A nanobody against the periplasmic divalent cation tolerance protein of Myceligenerans xiligouense

The starting design was a 116-residue nanobody that sat against a mostly helical patch of its target, the periplasmic divalent cation tolerance protein of Myceligenerans xiligouense. All structures here were predicted by computation, and all outcomes were judged from the modelled interfaces rather than measured.

Target sequence: MEGRADPGLVQVTSMFDDEAAALELAEGAVQARLAASAQVEGPITSVYRLEGEIHREREWRLVLKTRPALVDHLVLHVRALHTCDVPEIIVTPIVGAGIEYAAWATGGHDEPTRRTARSPGALS

Starting design: QVQLQESGGGLVQPGGSLRLSCAASGDISRFLHTGWYRQSPGKQRELVATILQAGGADHVYSVKGRFTISRENAKNAWYLQMNSLKPEDTGVYYCHAITARSEESWGQGTQVTVSS

Folding the sequences together gives this model.
Amino acid sequence: MEGRADPGLVQVTSMFDDEAAALELAEGAVQARLAASAQVEGPITSVYRLEGEIHREREWRLVLKTRPALVDHLVLHVRALHTCDVPEIIVTPIVGAGIEYAAWATGGHDEPTRRTARSPGALS
Amino acid sequence: QVQLQESGGGLVQPGGSLRLSCAASGDISRFLHTGWYRQSPGKQRELVATILQAGGADHVYSVKGRFTISRENAKNAWYLQMNSLKPEDTGVYYCHAITARSEESWGQGTQVTVSS
């Protein structure tokens, strides 16, 4: 399976109770070249125990794709924009990706080629 | 290959200040992210502060308001101003840089000791 061996990418996720905050961070991380792409998913229902009670909260998930060497810088950036003491920030390995996508995400997104409004693979 | 060299470390009393400098052997304009890590005794190396080529900076929470990273592209250098130093800031400080292609460069480290 193409791209299955170490595509040179990791995923960083974090949860926000405000969609605008997640979107602002998504744009900032891409602009700073800390991430190749970012997605904001939501609203979703988070369920957790706090102080003995079960809570159900409406949240948004920020999903960032980046290279391993940038993870510390990206996590620091995400952490700096959170307002809580212990934000959820999780780094997950990407075990495989399509070859063209992985090439774009690890360096190809800065090439002087026209790009559509969608992720790589759509040139016009 | 660009070489990085730290300076400005030393022994200081709690509440004191130090300024670390990272001097590069070549043009740093190709480094997208430049920063400082520290390694405290018995702990893993951690990113303390980072600054973009364009000037945006982030600092870890435990040093925010006390440490300030800065970068001078024309002098091929970046710095860490460390104020209000605490014993927990003791460690070896390494300068670090990453190109847009994720090529990393590291310094050899400078000792900072904050002791009462």

Residues are numbered sequentially along each chain, with no antibody numbering scheme. In the binder's CDR1, L32 lay against target R33, while H33 met target L34 and hydrogen-bonded to the backbone of target A32. From the framework, Y37 hydrogen-bonded to target D72, and L47 covered target D72, H73 and L76. In CDR2, T50 and D58 hydrogen-bonded to target H73 and H77 respectively, and L52 rested on target A32. CDR3 set I98 against target L70 and H73 and E104 against target A69, while S102 and the backbone of A100 hydrogen-bonded to target R67. Every replacement was made in the binder, on the running best.

1. After H96L, the predicted affinity for the target was far lower. H96, in CDR3, had only grazed target H73, yet with leucine there the binder could no longer be placed reliably. So faint a contact did not explain the loss, though the histidine may have helped shape the base of the loop. The starting design remained the running best.

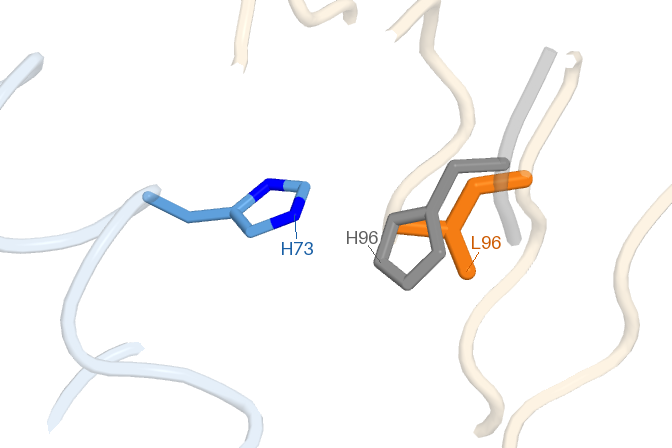
H96L beside target H73, with the old side chain in gray, the new one in orange and the target in blue. Dashes in these pictures mark polar contacts in a single prediction; the discussion ignores those that don't recur across predictions.

2. For I98F, the call was that predicted binding went sharply down. The CDR3 isoleucine had nestled against target L70 and H73, whereas the variant had no dependable binding position. Phenylalanine is also hydrophobic, but its larger, rigid ring may not have fitted against the helix. It was not kept.

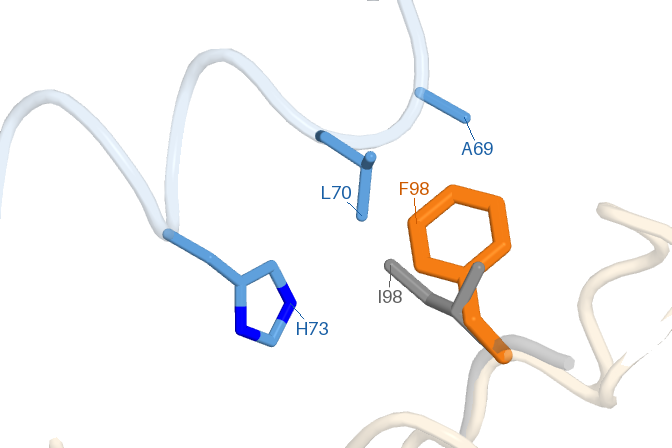
I98F laid onto the earlier design's pose, with target A69, L70 and H73.

3. The modelled interaction between the target and the I98V variant suffered badly. Valine kept the branching of isoleucine and was just one carbon smaller, yet the placement against target L70 and H73 again became uncertain. With a larger and a smaller side chain both losing, this site appeared to need a close match in shape, and I98 stayed.

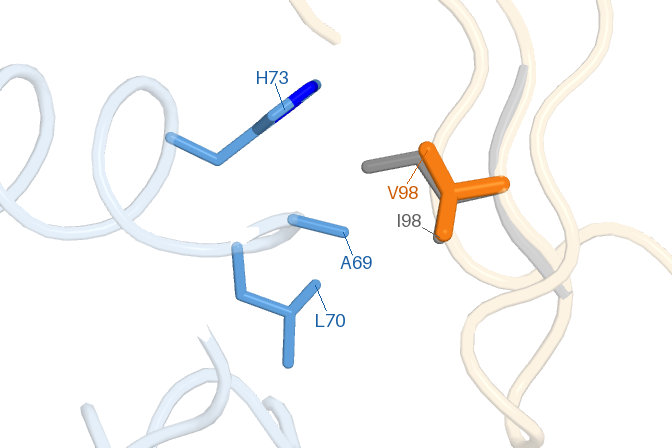
I98V superimposed on the earlier design's pose, with target A69, L70 and H73.

4. Variant D58M was predicted to be affinity-lowering. Methionine at this CDR2 position still lay along target L76 and H77, but it gave up the aspartate's hydrogen bond to H77. Nonpolar contact alone seemed a poor substitute for a polar partner to the histidine, and the starting design was still the running best.

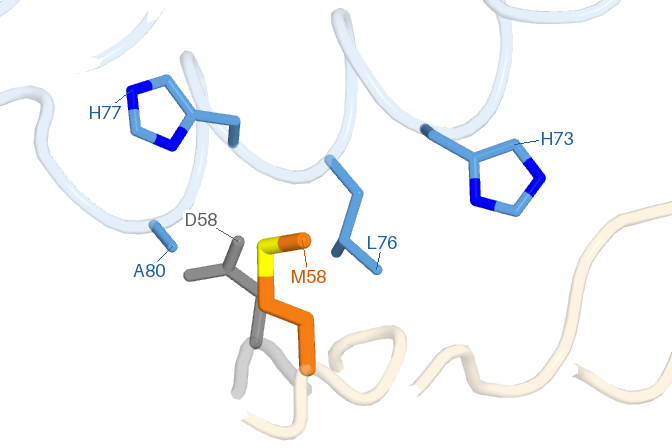
D58M with target H73, L76, H77 and A80.

5. After L52D, the computed affinity was higher. Leucine in CDR2 had leaned on target A32, and the aspartate hardly reached it. The gain came with no new contact to account for it, so it may have reflected relief from an awkwardly placed leucine. This design became the running best.

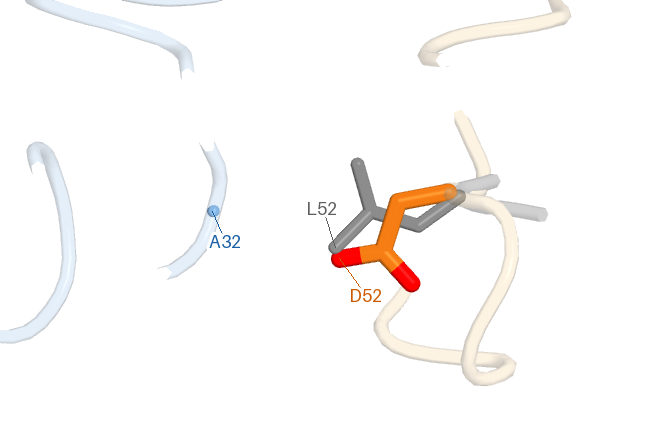
L52D next to target A32.

6. Predicted binding was about flat for R101L. The CDR3 arginine had brushed target R67 and H109, and leucine made similarly faint contact with target R67 and G107. Exchanging a positive charge for a hydrophobic group probably mattered little because neither was closely engaged. The running best kept R101.

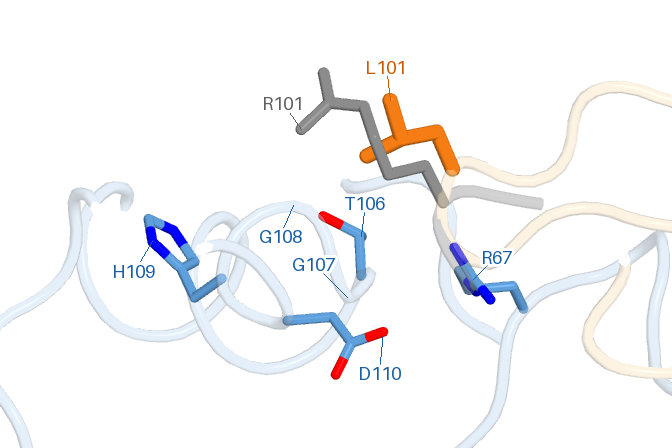
R101L with target R67 and the stretch from T106 to D110.

7. The modelled interaction with the D52M variant was essentially unaffected. Methionine restored the closer contact with target A32 that aspartate lacked, to no advantage. Since a flexible nonpolar side chain did about as well as an acidic one, the earlier gain was unlikely to have come from the charge or simply from withdrawing from A32. D52 was retained.

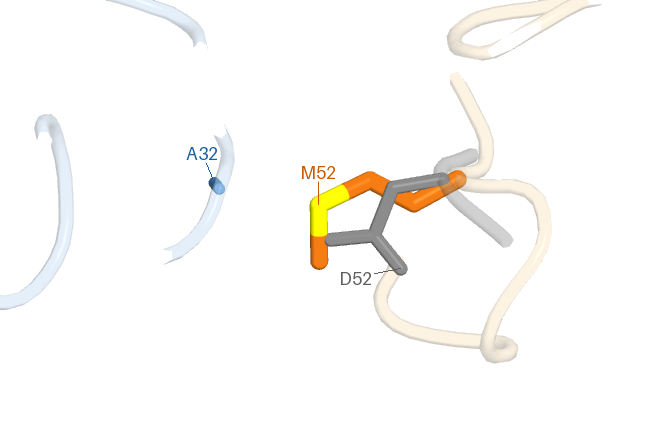
D52M next to target A32.

8. Variant R101N was classed as affinity-preserving in the prediction. The shorter, neutral asparagine stayed at the fringe of target R67 and dropped the arginine's slight contact with target H109. That contact appeared to be worth little, and the running best was unchanged.

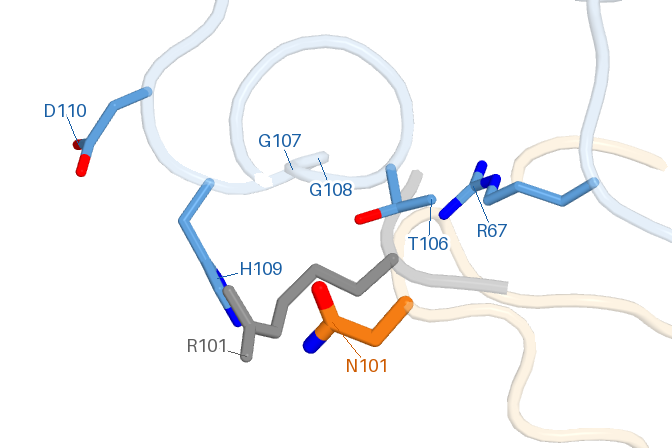
R101N with target R67 and residues T106 to D110.

9. After S102T, the expected affinity was about the same. Threonine preserved the CDR3 serine's hydrogen bond and close contact with target R67 and, with its extra methyl group, also reached target A69 and L70. Meanwhile binder I98 lost contact with target H73, which may have offset the addition. The replacement was not carried forward.

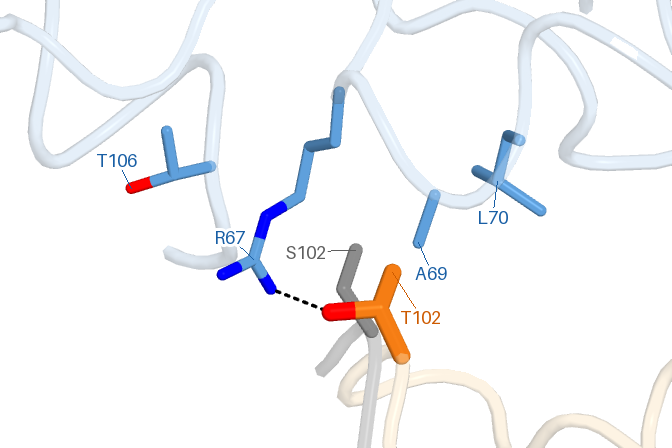
S102T with target R67, A69, L70 and T106.

10. The call for R101Q was that computed binding stayed roughly level. Glutamine, like asparagine, skimmed target R67 and no longer reached target H109. Charged, hydrophobic and neutral polar side chains had now performed alike here, suggesting a peripheral position. R101 remained in the running best.

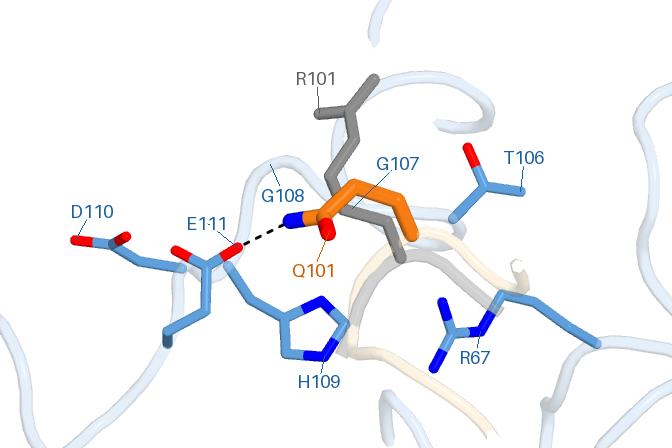
R101Q with target R67 and residues T106 to E111.

11. The predicted interaction between the target and the H33F variant benefited. In the running best, this CDR1 histidine had hydrogen-bonded to the backbone of target A32 and lain against target L34 and H73. Phenylalanine gave up the bond, held on to L34 and H73, and extended to target L70, while binder I98 lost its contact with H73. A nonpolar ring probably suited the leucine-lined surface well enough to outweigh those losses. H33F joined L52D in the running best.

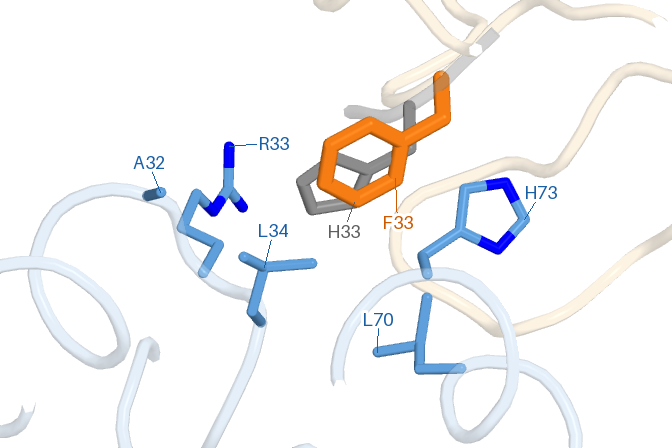
H33F among target A32, R33, L34, L70 and H73.

12. Variant S102D was modelled as affinity-enhancing. Serine had offered a hydrogen bond to target R67, whereas aspartate formed a salt bridge with it and settled against both R67 and target A69. Because threonine had added contact here without a gain, the pairing of opposite charges was the likelier cause. S102D was carried forward with H33F and L52D.

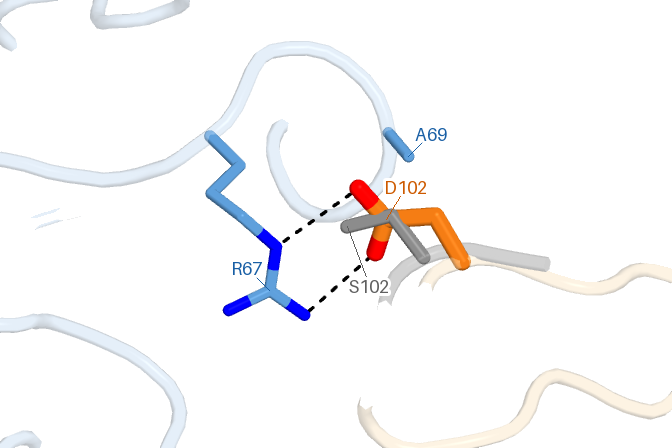
S102D with target R67 and A69.

13. After Q53E, the predicted affinity was much the same. The CDR2 glutamine had been only in marginal contact with target R33, and so was the glutamate. No salt bridge formed, suggesting that an acid merely in the neighborhood of an arginine was not enough. The running best kept Q53.

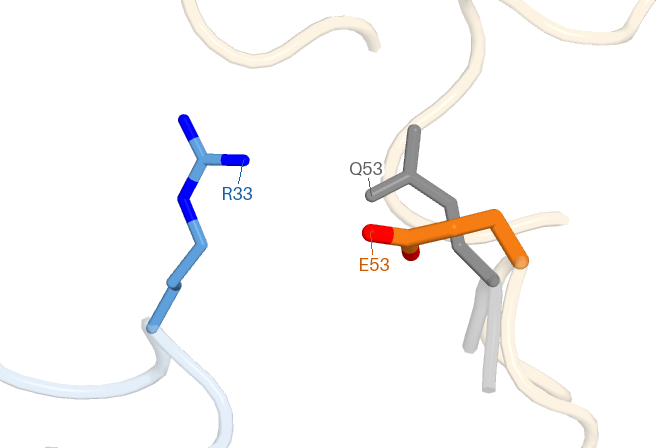
Q53E near target R33.

14. For L32M, modelled binding came out about flat. Methionine in CDR1 lay against target R33 as leucine had, and also reached target L70. The added contact brought no clear benefit, perhaps because a more flexible side chain costs more to hold in place. L32 stayed.

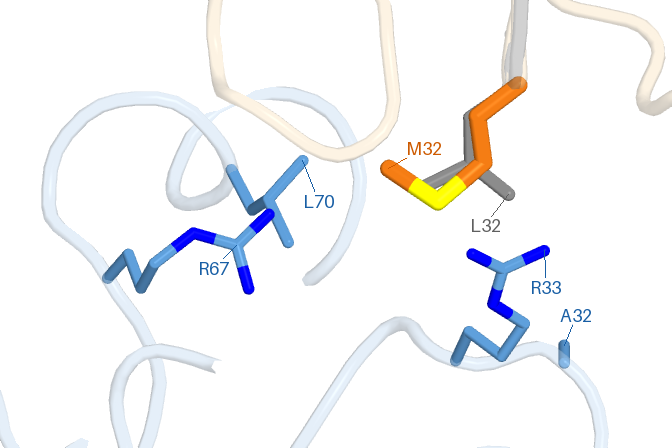
L32M with target A32, R33, R67 and L70.

15. The computed interaction with the S29N variant was largely unaffected. Neither serine nor asparagine at this CDR1 position made lasting contact with the target, so an exchange between polar side chains presumably had little to act on. It was not adopted.

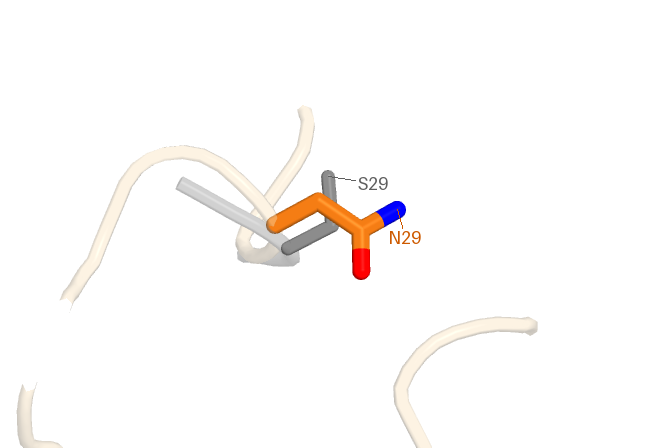
S29N, with no target residue close enough to be drawn.

16. Variant T50S was predicted to be affinity-preserving. In the running best, the CDR2 threonine rested against target H73, and serine, lacking the methyl group, hydrogen-bonded to it instead. The two ways of meeting the histidine seemed to be of similar value, and T50 was retained.

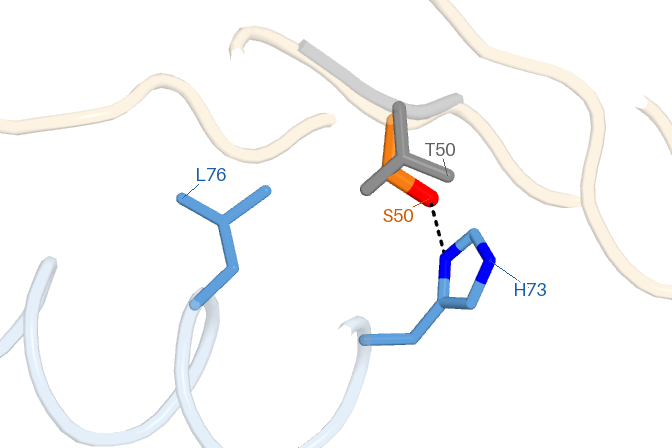
T50S with target H73 and L76.

The best design overall was design 12, which carried H33F, L52D and S102D. It was predicted to bind far better than the starting design, and its interface was modelled with confidence.

Final design: QVQLQESGGGLVQPGGSLRLSCAASGDISRFLFTGWYRQSPGKQRELVATIDQAGGADHVYSVKGRFTISRENAKNAWYLQMNSLKPEDTGVYYCHAITARDEESWGQGTQVTVSS

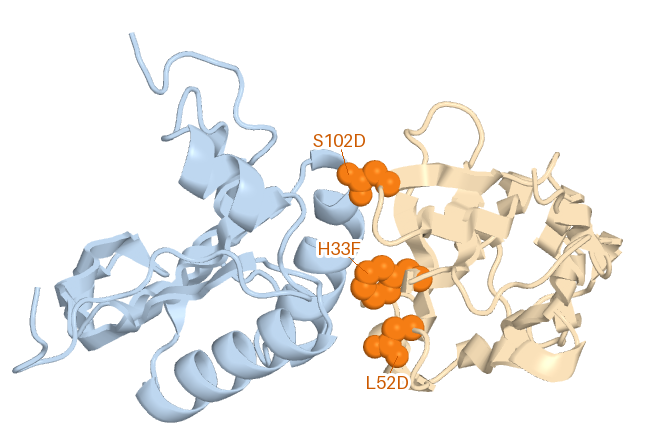
The whole final complex, with the target in pale blue, the binder in pale orange and the side chains that differ from the start as orange spheres.

The predictions favored a binder that covered the target's helical surface with well-fitted nonpolar side chains and gave the polar residues around it specific partners. The nonpolar part came from binder F33 against target L34, L70 and H73, binder L47 across target D72, H73 and L76, and binder V60 on target L76. Binder I98, which finished against target A69, was strongly preferred to phenylalanine or valine. Aspartate was favored at binder position 102, for a salt bridge to target R67, and at 58, for a hydrogen bond to target H77. Hydrogen bonds from binder Y37 to target D72 and from the binder's A100 backbone to target R67 were present in both the starting and final designs, though neither position was varied.

At binder position 52, the predictions preferred aspartate to leucine, with methionine about as good as aspartate. Binder positions 29, 32, 50, 53 and 101 tolerated the replacements tried but gained nothing clear from them, and extra contact alone was no assurance of improvement. The changes to avoid, on these predictions, were resizing I98, putting leucine in place of H96 despite its slight contact, and trading the hydrogen bond of D58 for purely nonpolar contact.